Student: The target is a hydrogenase maturation protease from Chromatiaceae: MESELDANDDPGADILLIGLGNLLLGDEGVGVHVLRRLECDYSFEPAITLVDGGTSGLDLLPLFADHRRILMIDAIALDAPPGHIAVFRDADIRSVLNHKLSVHHLGVSDLLALVQLLDYGPTEIVLVGIVPECLELTLDLSSPVTAAIPAVIEQVGSILDTWGVALLESTSQSPTPGLSSSAIRAATQAR

The starting design is a 63-residue minibinder: SKTKEQKEYEEAYEEAYEKIKKAKNWEEKLEALEDFLKKRKIDKEAIERFKEFAEKLKKEKEQ

Here is the predicted structure of the unmutated complex.
Amino acid sequence: MESELDANDDPGADILLIGLGNLLLGDEGVGVHVLRRLECDYSFEPAITLVDGGTSGLDLLPLFADHRRILMIDAIALDAPPGHIAVFRDADIRSVLNHKLSVHHLGVSDLLALVQLLDYGPTEIVLVGIVPECLELTLDLSSPVTAAIPAVIEQVGSILDTWGVALLESTSQSPTPGLSSSAIRAATQAR
Amino acid sequence: SKTKEQKEYEEAYEEAYEKIKKAKNWEEKLEALEDFLKKRKIDKEAIERFKEFAEKLKKEKEQ
């Protein structure tokens, strides 16, 4: 009985965090840039699935179908200043991705339509969107989009928290083998 | 206001939804989803990959 609850109640097992966009087109790659930052500089408790979805579109269907909750990060078209962050849920995501048509947004909106029409897999999908400034052929993010990244990460952490996942900033130091970081700090302070 | 492309998307989605609601078996659901993808001008190879996935899903549901 306890094993059934543990296997069925792991909140991280069915959570997908996916960055979307084209790294070659400036701010259109912001979702992937944020995902890479989260991968390198943060840890997740419990562990979740992180994916660079790039511009894969409909080919993401098996991945989406395998997860109950999905958090997407992508550039979005809104009448707002560059770097503005907005959050969309479920059916509202298709509407915002179709507002200004880019190739990868069309693929994602068709993917989301299939997910909803199949009625299989995810029960909750959230998009954290960032308004771009520059879509030129470059690997660099614009200044206002770069400046927004900490707030994007904070928004991601807030959403993950509502799903029972703690987003923890990693240090460059590893804990001593066999002891947790908490235990090490407590022993030091006792002196 | 919605663009022509947005209206066409919504119409294709609604048509597929109604067909799926009335579908009596997996084959009719798959046909509706395939028709949706064709209306969205998804390339043949992507539609074939979708159909392979849908066949796997059918087997999982039968278990």
């Amino acid at each position: 009985m306890e094993s059934e609850l543990d296997a069925n109640d792991d909140p991280g097992a069915d959570i997908l965090l996916i960055g979307l966009g084209n790294l070659l087109l400036g701010d259109e790659g912001v979702g992937v840039h944020v995902l890479r930052r989260l991968e390198c500089d943060y840890s997740f408790e419990p562990a979740i699935t992180l994916v660079d979805g790039g511009t894969s579109g409909l080919d993401l269907l098996p991945l989406f179908a395998d997860h109950r909750r999905i958090l997407m990060i992508d550039a979005i078209a809104l009448d707002a200043p560059p770097g503005h962050i907005a959050v969309f849920r479920d059916a509202d995501i298709r509407s915002v991705l179709n507002h200004k048509l880019s190739v990868h947004h069309l693929g994602v909106s068709d993917l989301l339509a299939l997910v909803q029409l199949l009625d299989y897999g995810p029960t909750e999908i959230v998009l954290v969107g960032i308004v771009p400034e520059c879509l030129e052929l470059t690997l660099d993010l614009s200044s206002p989009v770069t400046a927004a990244i900490p707030a994007v990460i904070e928004q991601v952490g807030s959403i993950l928290d509502t799903w029972g996942v703690a987003l923890l900033e990693s240090t460059s130091q590893s804990p001593t083998p066999g002891l947790s970081s908490s235990a090490i700090r407590a022993a030091t302070q006792a002196r | 206001s919605k663009t022509k492309e947005q209206k066409e998307y919504e119409e294709a989605y609604e048509e597929a939804y109604e067909k799926i609601k009335k579908a009596k078996n997996w084959e009719e659901k798959l046909e509706a989803l395939e028709d949706f993808l064709k209306k969205r001008k998804i390339d043949k190879e992507a539609i074939e990959r979708f159909k392979e996935f849908a066949e796997k899903l059918k087997k999982e549901k039968e278990q």

Where do they meet?

Tutor: The binder's three helices cover a mostly helical target patch, with hydrophobic L58, L61, A113, L114 and L117 alongside R94, N98, D110, D119 and Y120. All structures and binding outcomes here are predictions, with no experiments behind them.

Student: Binder Y9 hydrogen-bonds to target R94 and S109, I42 touches target D110, and F53 covers target L61, P62 and A65. Is binding preserved, improved, or reduced following Y9W/I42M/F53V?

Tutor: Greatly reduced, in the prediction, so the starting design stays. W9 hydrogen-bonds to target D110, M42 touches L58, and V53 loses A65. The smaller valine may leave that patch poorly covered, but this step doesn't isolate it.

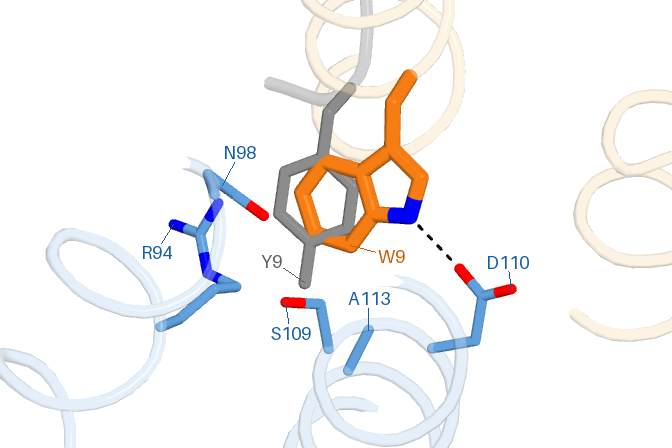
Y9W near target R94, N98 and D110, with the old side chain gray, the new one orange and target residues blue. Here and below, any dashes link polar atoms that lie close in one sampled model; the text counts only contacts that most of the models share.

Student: Binder F36 rests on target A113, R40 forms a salt bridge with D110, and L57 touches Y120. If we introduce F36R/R40K/L57F, should we expect improvement?

Tutor: No, expect a steep decline, so we discard it. No reliable bound arrangement emerges. Putting charged arginine against a hydrophobic surface is one plausible cause.

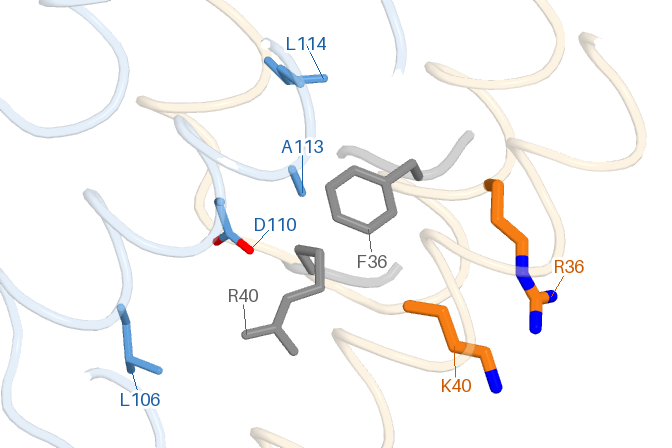
R40K and F36R, overlaid on the earlier design's pose, near target D110, A113 and L114.

Student: Binder Y9 still sits against target R94 and S109, and I20 against L117. So if I introduce Y9W/I20H, does binding go down?

Tutor: No, predicted binding goes up, making this the best design so far. W9 lies against target R94, N98, S109 and A113 and hydrogen-bonds to D110. H20 hydrogen-bonds to the target's L117 backbone and to D119, which also gains a salt bridge from binder K29. Both new rings probably help by combining packing with a polar nitrogen, though their shares are unknown.

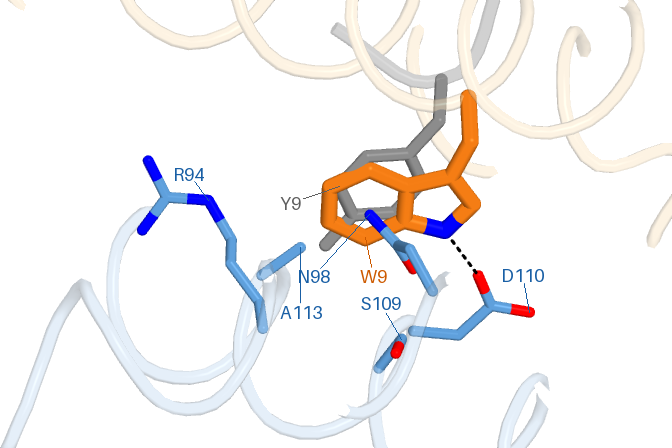
Y9W among target R94, N98, S109, D110 and A113.

Student: Now binder Q6 hydrogen-bonds to target N98 and H99, Y13 touches R94, A113 and Q116, and I42 touches L58. If Q6E/Y13F/I42M is the only difference, does binding remain the same?

Tutor: No, it is predicted to increase, and this becomes the best design so far. F13 and M42 keep the same neighbors, while E6 touches target N98 without those hydrogen bonds. The contacts don't clearly explain the gain.

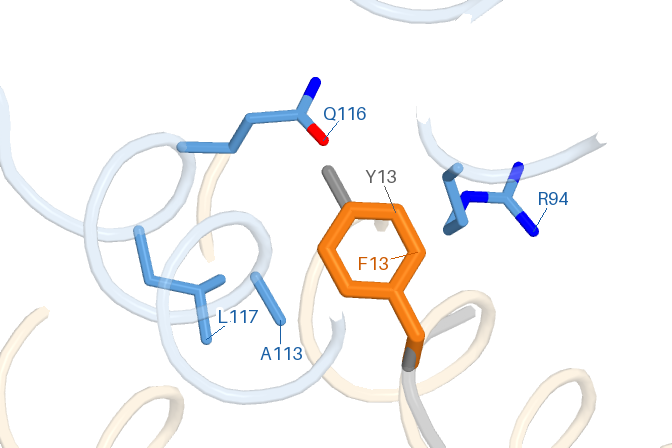
Y13F beside target R94, A113, Q116 and L117.

Student: Binder W9 spans the target patch around R94 and D110, and A16 touches L117. What happens to binding following W9M/A16V?

Tutor: It is sharply reduced in the model, so neither is kept. M9 touches only target L106, while V16 stays on L117. Losing tryptophan's broad ring and hydrogen bond is the likely cost, though valine may contribute.

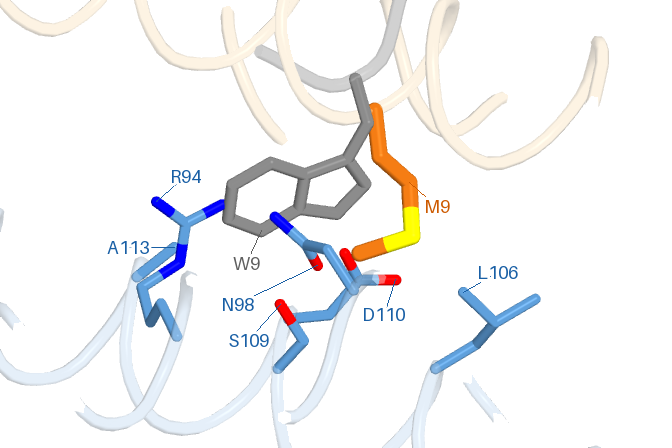
W9M with target R94, N98, L106 and D110.

Student: Binder Y17 leans on target L117, and R40 pairs with D110. Should we expect Y17M/R40H to improve the binder?

Tutor: No, expect a large decline, and we keep neither. M17 reaches target Q116 and L117, but H40 only grazes D110. Histidine is shorter and usually neutral, so the missing salt bridge probably matters.

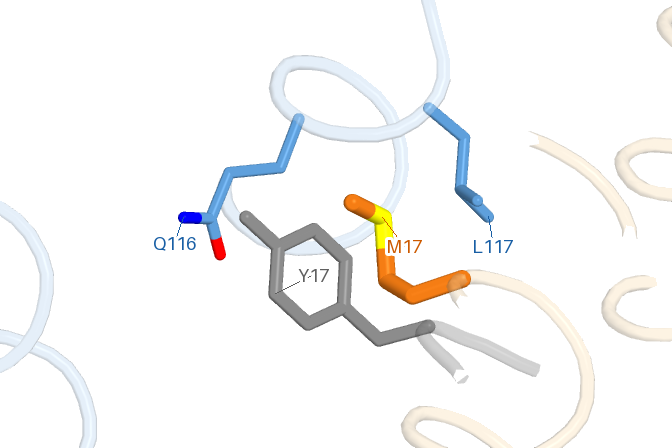
Y17M beside target Q116 and L117.

Student: Binder E5 has no stable target contact, and E10 just brushes target R94. If I introduce E5L/E10N, does binding go down?

Tutor: No, predicted binding holds about steady, so the best design so far stands. L5 skims target L101 and N10 hydrogen-bonds to N98. A bond at the rim may do little more than replace one with water.

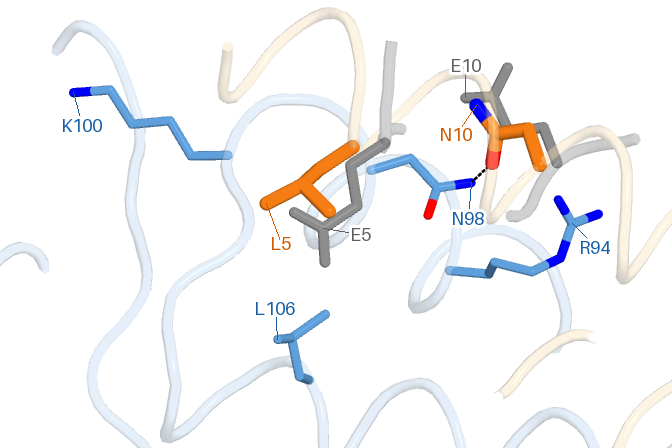
E10N and E5L near target R94, N98, K100 and L106.

Student: Binder E5 and E11 lack lasting target contacts, while W26 touches target Y120. With E5L/E11K/W26F as the only difference, does binding remain the same?

Tutor: Yes, it is modelled as much the same, and none carries forward. L5 grazes target K100, and neither K11 nor F26 holds a contact. The contact from W26 therefore seems dispensable.

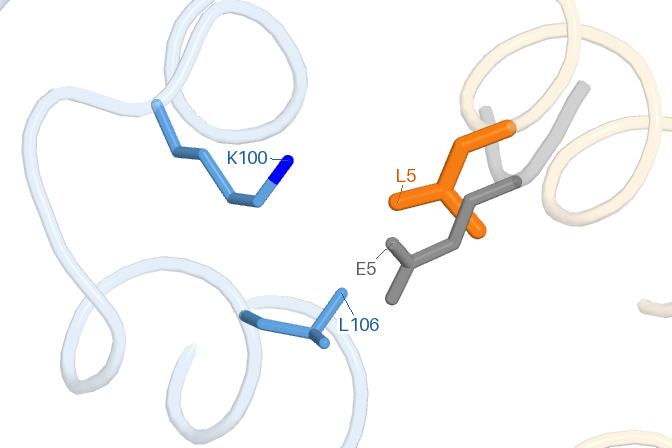
E5L near target K100 and L106.

Student: Binder F13 touches target R94, A113 and Q116, R40 pairs with D110, and M42 meets L58. Does F13I/R40W/M42F preserve, improve, or reduce binding?

Tutor: It reduces predicted binding severely and is dropped. The binder's placement is too uncertain to read contacts. Removing an aromatic ring and a charge pair while adding bulk may spoil the fit.

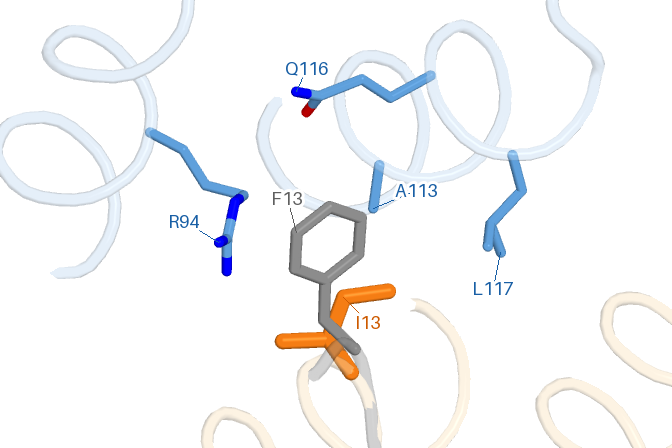
F13I with target R94, A113, Q116 and L117.

Student: Binder E10 brushes target R94, H20 hydrogen-bonds to L117 and D119, and W26 meets Y120. If we introduce E10S/H20F/W26L, should the binder improve?

Tutor: No, expect a major decline, with no dependable complex, so we set it aside. Binder positions 10 and 26 tolerate other substitutions, which casts suspicion on H20F: phenylalanine cannot make histidine's hydrogen bonds.

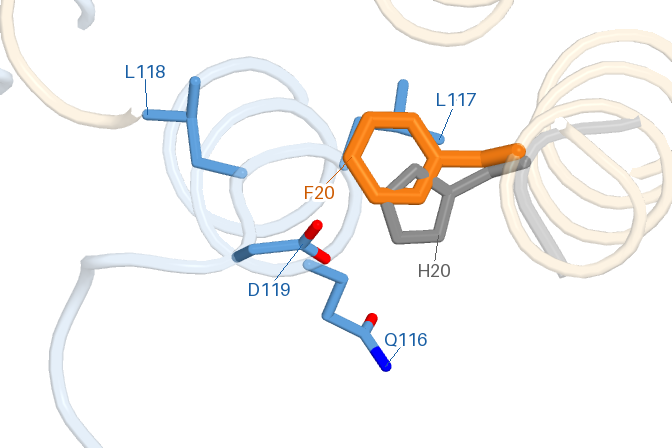
H20F, overlaid on the earlier design's pose, near target Q116, L117, L118 and D119.

Student: Binder E14 has no regular target partner, and W26 rests on target Y120. So with E14D/W26F, does binding go down?

Tutor: No, it holds roughly steady in the prediction, and the best design so far is unchanged. Neither new residue keeps a target contact, again suggesting that W26 adds little there.

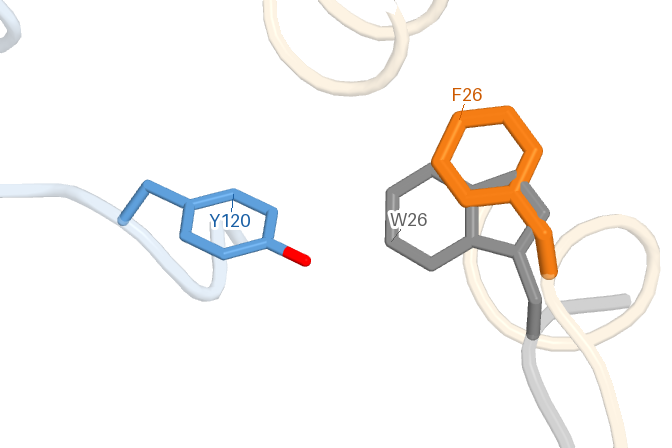
W26F near target Y120.

Student: Binder A16 touches target L117, K29 forms a salt bridge with D119, and A54 skims L118. If only A16M/K29D/A54S differs, does binding stay the same?

Tutor: No, computed binding decreases greatly, so these are left behind. The model cannot place the binder with confidence. Aspartate may repel target D119, and methionine may crowd a space suited to alanine.

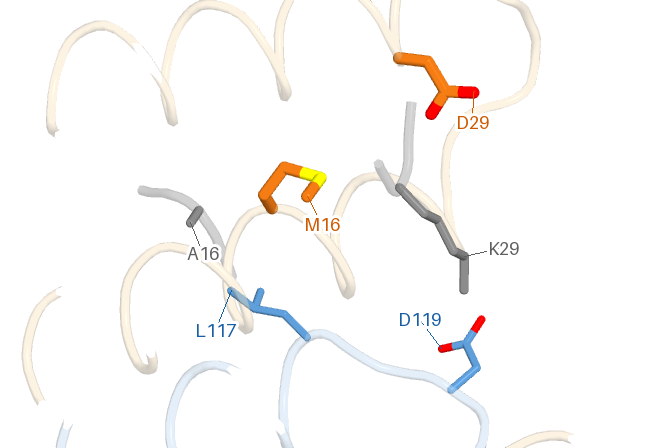
K29D and A16M, overlaid on the earlier design's pose, near target L117 and D119.

Student: Binder E6 lies against target N98, and E10 brushes R94. Is binding preserved, improved, or reduced following E6K/E10K?

Tutor: Strongly reduced, by prediction, so both glutamates stay. K6 hardly reaches target N98, and K10 has no stable contact. Such small contact changes don't explain the drop, though positive charges near target R94 and K100 might be repelled.

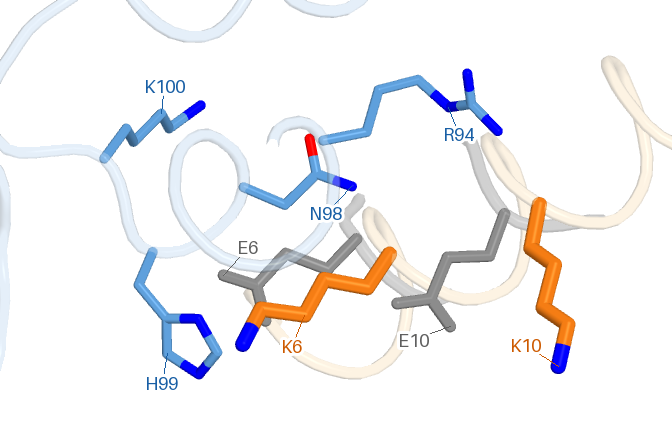
E6K and E10K near target R94, N98, H99 and K100.

Student: Binder A16 touches target L117, L33 covers L114 and L117, and K58 meets Y120. Should we expect improvement from A16M/L33G/K58E?

Tutor: No, expect a steep decline, and none is retained. M16 touches target A113 and L117, but G33 only grazes L117 and E58 loses Y120. Glycine probably leaves a hydrophobic gap and loosens the helix, although the other substitutions may share the blame.

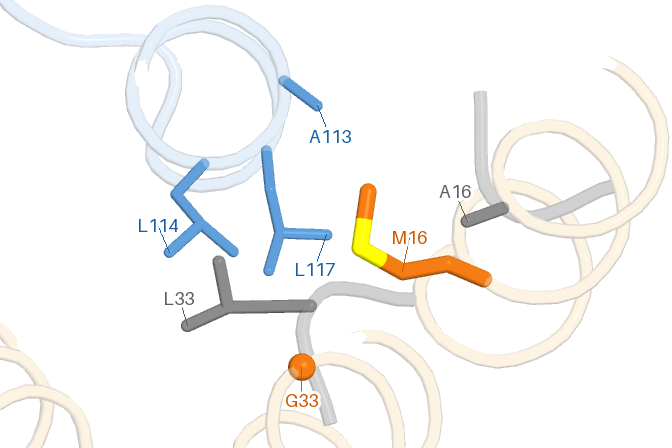
A16M and L33G with target A113, L114 and L117.

Student: Binder F13 meets target R94, A113 and Q116, F50 covers L58, L61 and L114, and L57 touches A65 and Y120. If I introduce F13L/F50G/L57Y, does binding go down?

Tutor: Yes, predicted binding drops sharply, so this is discarded. No trustworthy pose is available. Removing the F50 ring plausibly empties a hydrophobic part of the interface, but the three effects cannot be separated.

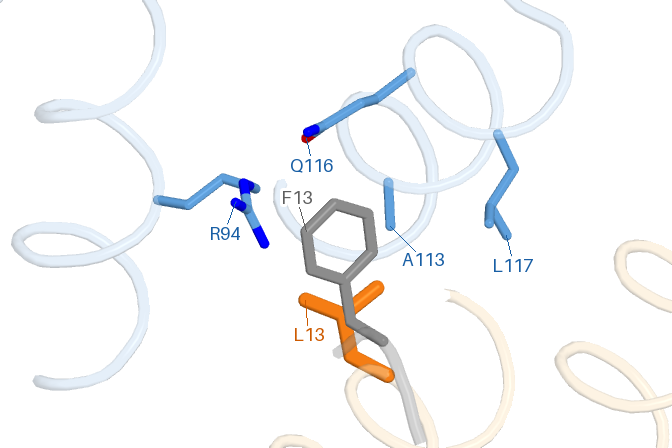
F13L with target R94, A113, Q116 and L117.

Student: Which design is best overall?

Tutor: The one carrying Q6E/Y9W/Y13F/I20H/I42M, predicted to be far better than the start, with a confidently modelled interface: SKTKEEKEWEEAFEEAYEKHKKAKNWEEKLEALEDFLKKRKMDKEAIERFKEFAEKLKKEKEQ

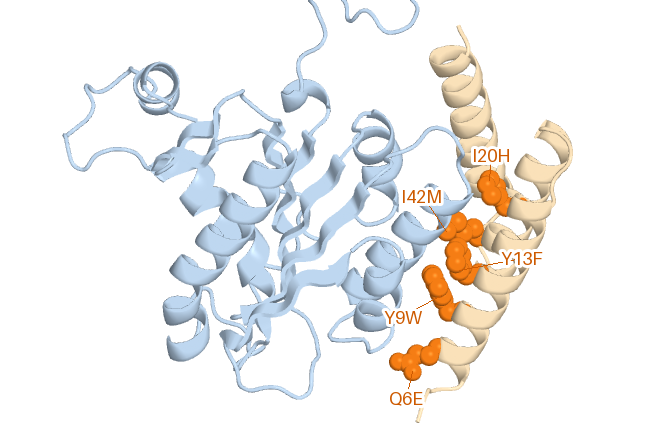
The whole final complex, with the target pale blue, the binder pale orange and side chains that differ from the start as orange spheres.

Student: What does this target want from a binder?

Tutor: The predictions favor a hydrophobic center, with binder L33, F36, L37, F50 and F53 covering the target's leucines, flanked by aromatic F13, flexible M42 and small A16. Around it, they favor rings that both pack and hydrogen-bond, W9 at target D110 and H20 at target L117 and D119, plus positive binder R40 and K29 facing those two aspartates.

Binder positions 5, 11, 14 and 26 look tolerant of the substitutions tried. The predictions argue against shrinking the central hydrophobic residues, burying a charge among them, breaking the salt bridges, or placing lysines at binder positions 6 and 10 together. Since every step combines substitutions, each position's role remains an inference.